# Editing a minibinder against a Streptomyces acyl carrier protein

The target was an acyl carrier protein from Streptomyces.

Target sequence: MDAVHDHVIAVLTDKFEVPSDTIRPGVSLSELGLDSLAVTELLVTLQEHYGTSAPDDAVSGEATPDDVVALVHELRDGTRQSDGQGTPE

Starting minibinder sequence: SPEEEKIEKFVEQMYKIYKKFVKKLAKAAGSLSEEELKRKLKEFERYVERKERRLLKELEALQ

Predicted structure:
Amino acid sequence: MDAVHDHVIAVLTDKFEVPSDTIRPGVSLSELGLDSLAVTELLVTLQEHYGTSAPDDAVSGEATPDDVVALVHELRDGTRQSDGQGTPE
Amino acid sequence: SPEEEKIEKFVEQMYKIYKKFVKKLAKAAGSLSEEELKRKLKEFERYVERKERRLLKELEALQ
């Protein structure tokens, strides 16, 4: 169980009104209905929750929810610099 | 109250996104045509309208 994953899904379904059954592997944020400002809002929400910081363009609408989860994990691990591991799981 | 909490969160969220939006516009100011600027401003307006509709839905659910 991945708490970051569960939280990202909850934010998408709750705050952005994304139906949970449409959140599937490979579906992009833009395909889920998020425009560029909604993607910005998503990043702000996650950065505030986890106390992390990322450039405003770290995620685009072409990213998937799994890409967002991976970004959050990477940002939280950033003090030790991952060995180039930006892949999910 | 729950209603006040939702309105306060809405206002805080809109202000955060607005600040980031304005900051991006200011960085690009010398490179955007007037037409491009108007398009970006309209995009932000649509975003706010969408979030307002969501806020109204959330307040209605508290009834």

All structures and binding effects described here were computed, and only experiments could confirm them.

## 1. Candidate p.Arg54Trp

The edit p.Arg54Trp scored about level with the starting design, which remained the current lead. Arg54, on the binder's second helix, had rested against target Lys15 and hydrogen-bonded to its backbone. The tryptophan candidate could not be placed reliably on the target, so the tie had no structural explanation.

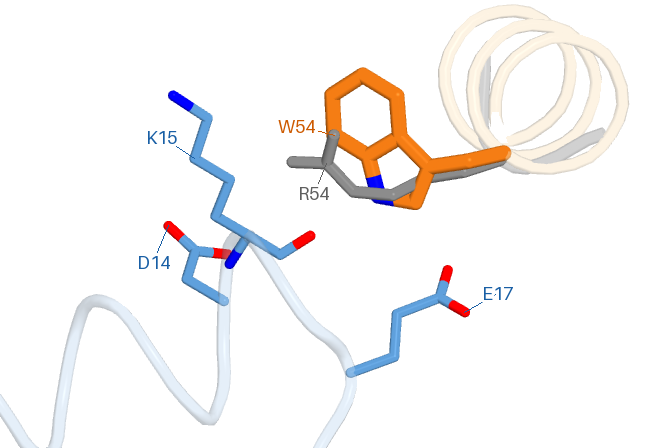
The edit p.Arg54Trp, laid onto the earlier design's pose near target Asp14, Lys15 and Glu17, with the old side chain gray, the new one orange and target residues blue. Each close-up shows one of several predicted models, with close polar atoms joined by dashes; a bond that most other predictions lack is treated as absent in the text.

## 2. Candidate p.Lys57Arg

The calculation favored p.Lys57Arg, and this candidate became the current lead. Lys57, on the second helix, had made no lasting contact, whereas arginine formed a salt bridge with target Glu17. Binder Arg54 also gained a bridge to target Asp14. Arginine's longer reach and broad guanidinium group probably made the carboxylate easier to engage at the same charge.

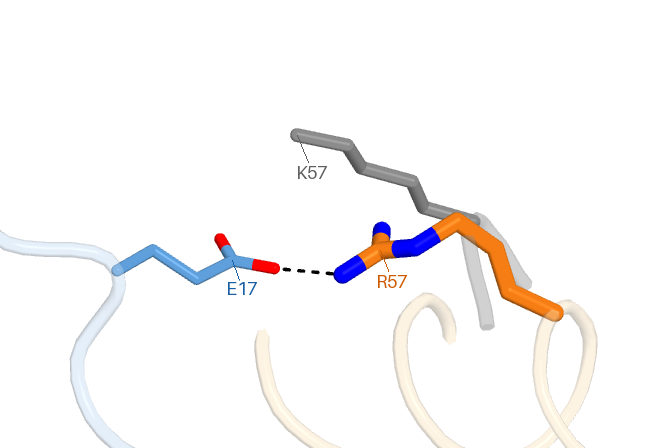
The edit p.Lys57Arg beside target Glu17.

## 3. Candidate p.Ile17Val + p.Lys51Arg

The pair p.Ile17Val + p.Lys51Arg gave a poorer predicted binder than the current lead and was set aside. On the first helix, valine kept isoleucine's packing against target Thr40 and Glu41. On the second, arginine kept the salt bridge to target Glu41 but lacked lysine's hydrogen bond to the target Lys15 backbone. Bridges from binder Arg50 and Arg54 to target Asp35 and Asp14, respectively, also disappeared. Neither edit could be blamed alone.

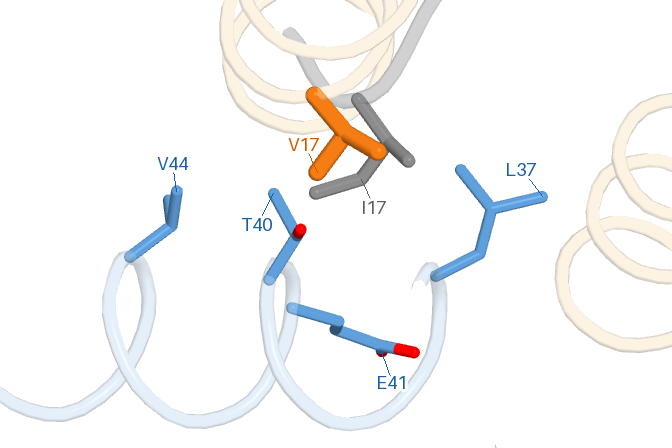
The edit p.Ile17Val among target Leu37, Thr40, Glu41 and Val44.

## 4. Candidate p.Lys23Arg

On the first helix, p.Lys23Arg was expected to hurt and was not kept. Arginine preserved lysine's salt bridge with target Asp56 and added packing there. Elsewhere, however, binder Gln13 left target Glu41, and binder Arg54 lost its hydrogen bond and salt bridge to target Asp14. These distant losses may have outweighed the local gain.

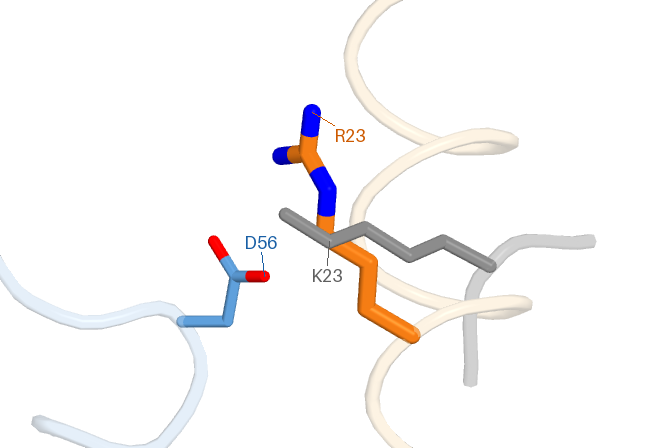
The edit p.Lys23Arg beside target Asp56.

## 5. Candidate p.Ile17Val + p.Arg54Lys

Combining p.Ile17Val + p.Arg54Lys made little predicted difference, and the current lead stood. Valine again preserved the packing against target Thr40 and Glu41. Lys54 lay against target Lys15, replacing arginine's hydrogen bond and salt bridge to target Asp14. Those polar links seemed dispensable, unless the two edits had offsetting effects.

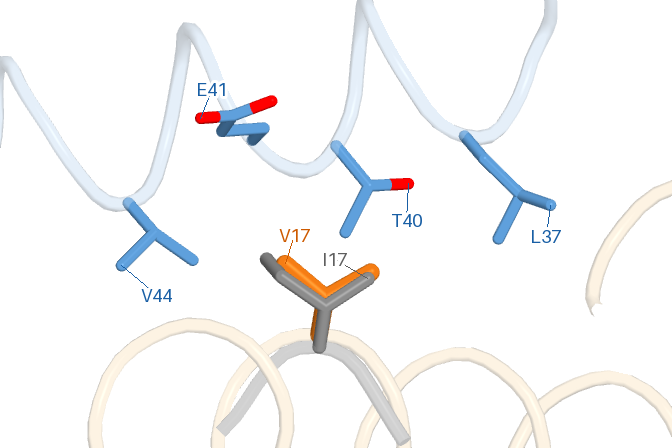
The edit p.Ile17Val with target Leu37, Thr40, Glu41 and Val44.

## 6. Candidate p.Tyr47Phe + p.Arg54Val

With p.Tyr47Phe + p.Arg54Val, the candidate scored far above the current lead and replaced it, carrying Arg57 forward as well. On the second helix, Phe47 retained the ring's packing against target Leu37 and Glu41 while giving up tyrosine's hydrogen bond to Glu41. Val54 exchanged arginine's links to target Asp14 for packing against target Lys15 and Glu17.

The first helix adjusted too: binder Ile17 traded target Thr40 for Leu37, and binder Gln13 gained a hydrogen bond to target Thr45. Nonpolar groups may have suited this surface because even charged side chains offer hydrocarbon stems to pack against. This comparison alone could not divide the credit between the edits.

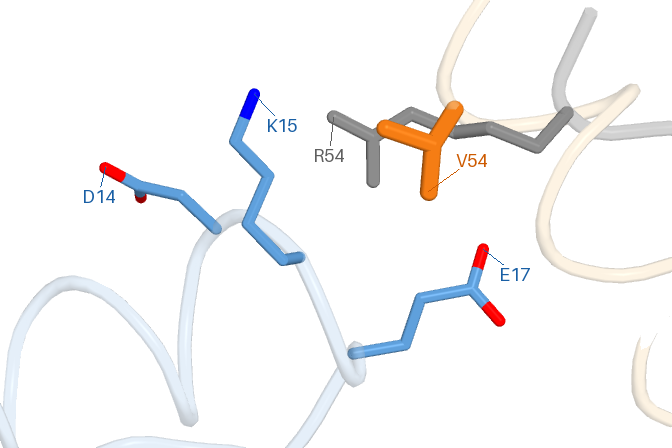
The edit p.Arg54Val near target Asp14, Lys15 and Glu17.

## 7. Candidate p.Phe47Tyr

The reversion p.Phe47Tyr was strongly disfavored by the calculation, so phenylalanine stayed. Both rings packed against target Leu37 and Glu41. With tyrosine, however, binder Ile17 slipped from target Leu37 to Thr40, and binder Glu43 lost its packing on target Asp35 and its hydrogen bond to the target Leu37 backbone, bonding to target Ser36 instead. This candidate isolated the hydroxyl, which appeared to disturb how neighboring residues settled around target Leu37.

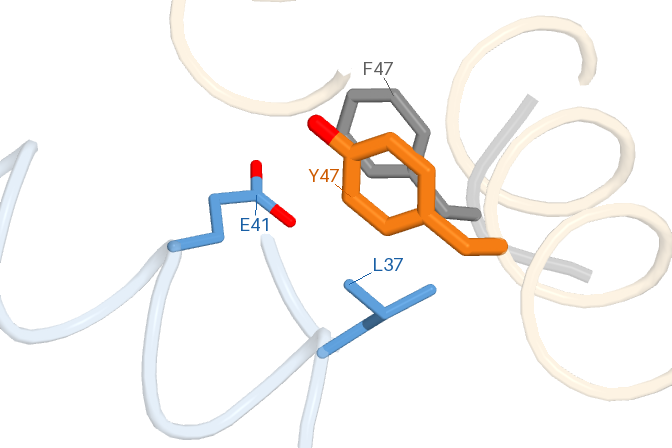
The edit p.Phe47Tyr against target Leu37 and Glu41.

## 8. Candidate p.Lys51Met

The p.Lys51Met candidate scored below the current lead and was dropped. Lys51 had formed a salt bridge with target Glu41, while methionine, similar in length but uncharged, only grazed target Lys15 and Glu41. Binder Arg53 took over contacts with target Lys15 and Glu17 from binder Arg50. The missing charge pair was a plausible cause of the decline.

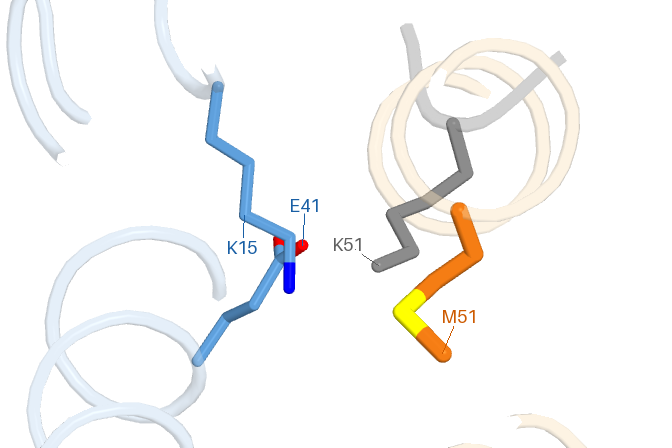
The edit p.Lys51Met near target Lys15 and Glu41.

## 9. Candidate p.Lys23Arg + p.Phe47Tyr

Together, p.Lys23Arg + p.Phe47Tyr produced a much poorer predicted binder, and neither was retained. In this setting, neither lysine nor arginine at position 23 held a persistent target contact. Tyr47 still lay against target Leu37 and Glu41, but binder Ile17 and Glu43 again lost their hold on Leu37. Tyrosine alone had caused a large decline, so it was probably sufficient here.

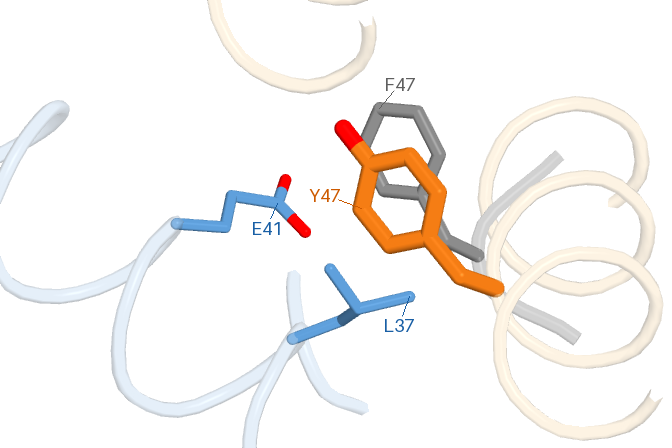
The edit p.Phe47Tyr beside target Leu37 and Glu41.

## 10. Candidate p.Phe47Tyr + p.Lys51Met

The calculation disfavored p.Phe47Tyr + p.Lys51Met, leaving the current lead in place. The ring kept its packing on target Leu37 and Glu41, while Met51 rested on target Lys15 in place of lysine's bridge to Glu41. Binder Glu58 also lost its salt bridge with target Lys15. The decline was milder than with tyrosine alone, so the penalties did not simply add, for reasons the contacts left unclear.

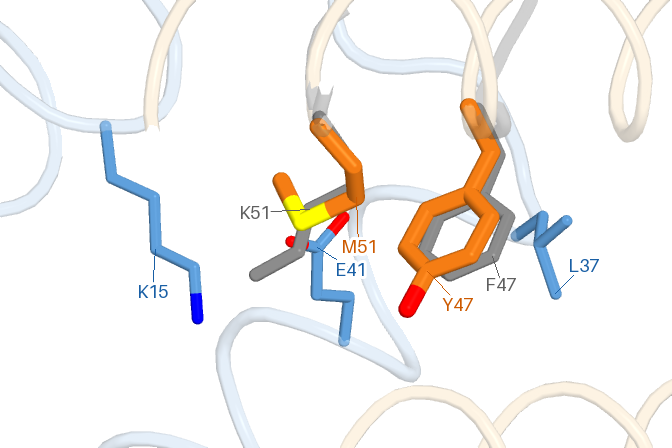
The edits p.Phe47Tyr + p.Lys51Met with target Lys15, Leu37 and Glu41.

## 11. Candidate p.Val54Lys

The single edit p.Val54Lys was expected to hurt greatly, and valine was kept. Valine had packed against target Lys15 and Glu17. Lysine still touched Lys15, formed a salt bridge with Glu17 and hydrogen-bonded to the target Asp14 backbone, but binder Ile17 moved from target Leu37 to Thr40. The new polar links may not have repaid the altered packing and the cost of stripping water from a charged group.

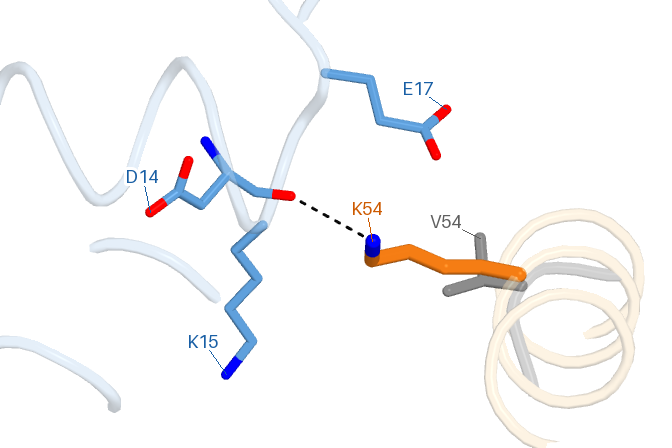
The edit p.Val54Lys near target Asp14, Lys15 and Glu17, with the old binder laid onto the new pose.

## 12. Candidate p.Gln13Met + p.Arg46Lys

The candidate bearing p.Gln13Met + p.Arg46Lys scored far below the current lead and was discarded. On the first helix, methionine replaced glutamine's hydrogen bond to target Thr45 with packing on target Val44. On the second, lysine lost arginine's salt bridge to target Asp35 and found no stable partner. The binder shifted on the target, and its Ile17 left target Leu37. Either edit, or both, could have driven the change.

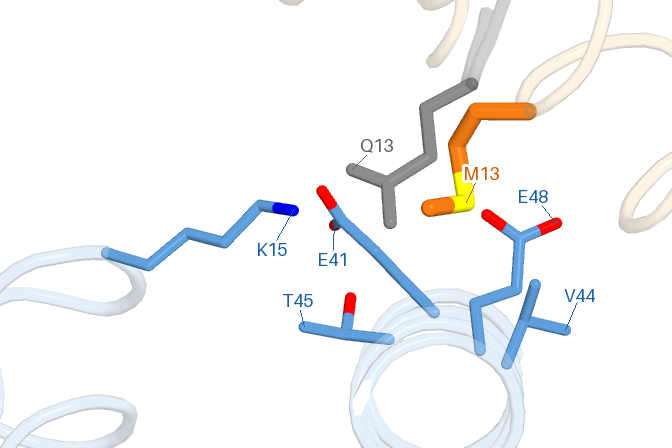
The edit p.Gln13Met among target Lys15, Glu41, Val44, Thr45 and Glu48.

## 13. Candidate p.Glu43Met

Introducing p.Glu43Met made a far poorer predicted binder, which was not carried forward. Glu43, on the second helix, had packed against target Asp35 despite their shared negative charge, and had hydrogen-bonded to the target Leu37 backbone. The methionine candidate yielded no dependable model of the complex. The backbone bond may have been worth more than relief from repulsion, although no reliable structure was available to support that reading.

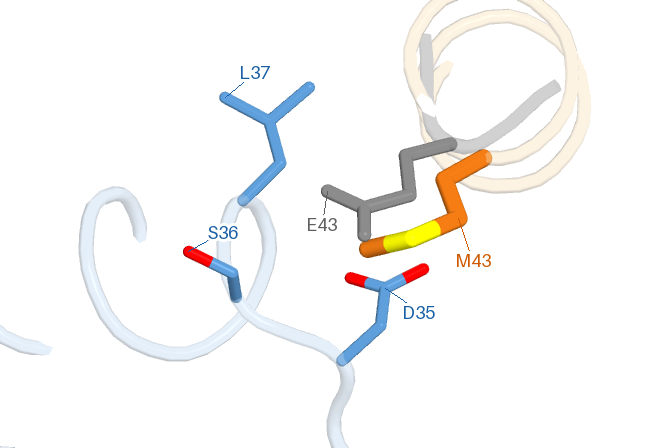
The edit p.Glu43Met, laid onto the earlier design's pose near target Asp35, Ser36 and Leu37.

## 14. Candidate p.Glu12Arg + p.Phe47Tyr

The combination p.Glu12Arg + p.Phe47Tyr was heavily disfavored by the calculation and was left behind. Glu12, on the first helix, had had no regular partner, and reversing its charge created a salt bridge with target Glu48. Tyr47 kept the ring's contacts with target Leu37 and Glu41, but binder Glu43 again lost its backbone hydrogen bond. Any benefit from the new bridge was apparently too small to offset tyrosine.

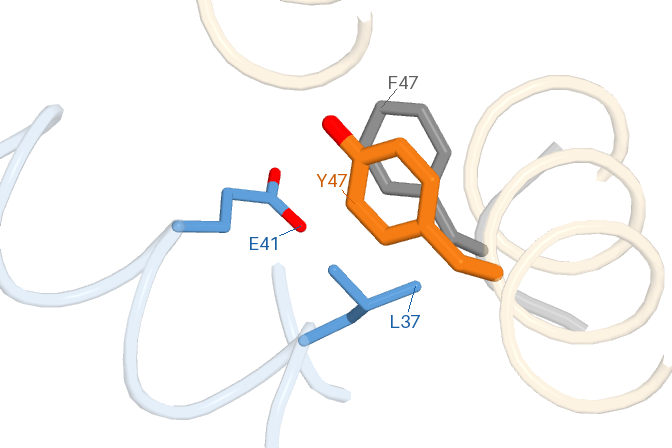
The edit p.Phe47Tyr with target Leu37 and Glu41.

## 15. Candidate p.Gln13Ile

The edit p.Gln13Ile was predicted to be roughly neutral, so the current lead was unchanged. Isoleucine gave up glutamine's hydrogen bond to target Thr45 and packed against target Glu41, while binder Ile17 added contact with target Thr40. The hydrogen bond therefore seemed replaceable. This cast some suspicion on p.Arg46Lys in candidate 12, although methionine and isoleucine need not behave alike.

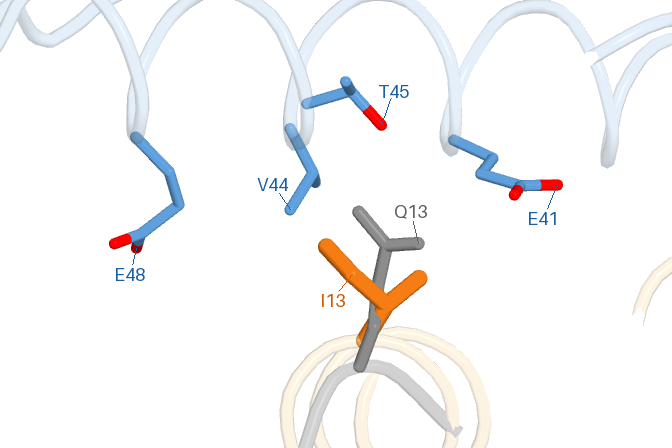
The edit p.Gln13Ile near target Glu41, Val44, Thr45 and Glu48.

## 16. Candidate p.Tyr15Ala + p.Phe47Tyr

Pairing p.Tyr15Ala + p.Phe47Tyr was expected to hurt substantially, and both edits were dropped. Binder position 15, on the first helix, made no consistent target contact before or after. Tyr47 still packed on target Leu37 and Glu41, but binder Ile17 and Glu43 lost their links to Leu37, and binder Arg46 lost its bridge to target Asp35. The resemblance to tyrosine alone left alanine's effect unresolved.

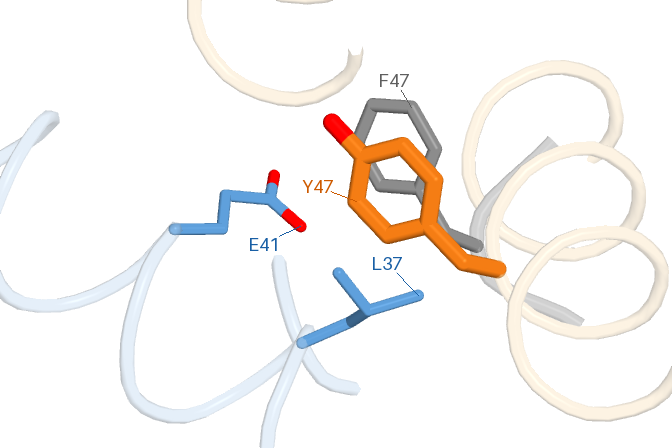
The edit p.Phe47Tyr near target Leu37 and Glu41.

## 17. Candidate p.Ile17Val + p.Phe47Tyr

With p.Ile17Val + p.Phe47Tyr, the design scored far below the current lead and was not adopted. Ile17 had spanned target Leu37, Glu41 and Val44, whereas the shorter valine reached only Glu41. The ring at position 47 kept its partners, but binder Glu43 and Arg46 lost contacts around target Asp35 and Leu37. Valine's reduced reach may have contributed, though tyrosine could account for the outcome by itself.

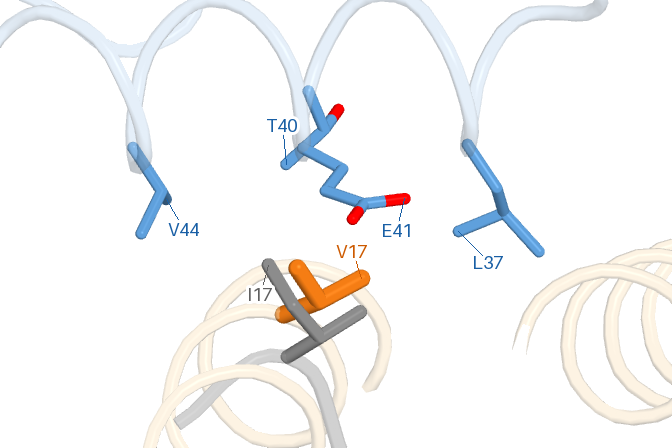
The edit p.Ile17Val beside target Leu37, Thr40, Glu41 and Val44.

## 18. Candidate p.Glu12Arg + p.Val54Lys

The p.Glu12Arg + p.Val54Lys candidate was a much poorer predicted binder, and the current lead held. Arg12 again created a bridge to target Glu48, but Lys54 lost valine's packing on target Lys15 and Glu17 without settling on another partner. Binder Ile17 also left target Leu37. Replacing valine with lysine had now fared badly with and without polar contacts at that position, suggesting that valine's compact fit mattered more.

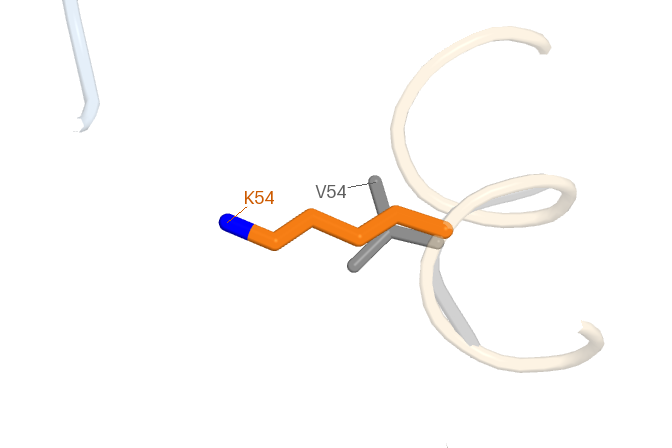
The edit p.Val54Lys, with the old binder laid onto the new pose and no target residue close enough to be drawn.

## What the predictions favored

Candidate 6 was the best design overall. It carried p.Tyr47Phe + p.Arg54Val + p.Lys57Arg, scored far above the starting design and had a confidently modelled interface.

Final sequence: SPEEEKIEKFVEQMYKIYKKFVKKLAKAAGSLSEEELKRKLKEFERFVERKERVLLRELEALQ

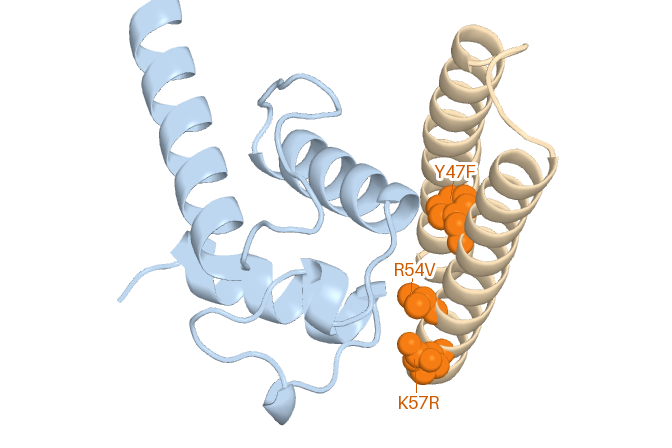
The whole final complex, with the target pale blue, the binder pale orange and side chains that differ from the start as orange spheres.

The predictions favored a nonpolar center, with binder Ile17, Phe21, Phe44 and Phe47 gathered on target Leu37. Position 47 called for phenylalanine over tyrosine, and position 54 for compact valine against target Lys15 and Glu17. Contact between binder Ile17 and target Leu37 vanished in many of the large declines. Binder Phe21 and Phe44 were never edited, so their roles rested on modelled contacts alone.

Around this center, basic binder residues met the target's acids: Arg57 and Arg53 paired with Glu17, Lys51 and Arg50 with Glu41, Arg46 with Asp35, Lys16 with Glu48, and Lys20 with Asp56. Single edits supported arginine at 57 and lysine at 51. They also supported glutamate at 43, which bonded to the target Leu37 backbone despite a nearby like charge, while position 13 accepted either glutamine or isoleucine.

The calculations argued against a hydroxyl at binder position 47, lysine in place of Val54, methionine at 43 or 51 and, where it was tested alone, arginine at 23. They favored preserving the fit around target Leu37 over adding salt bridges at its expense.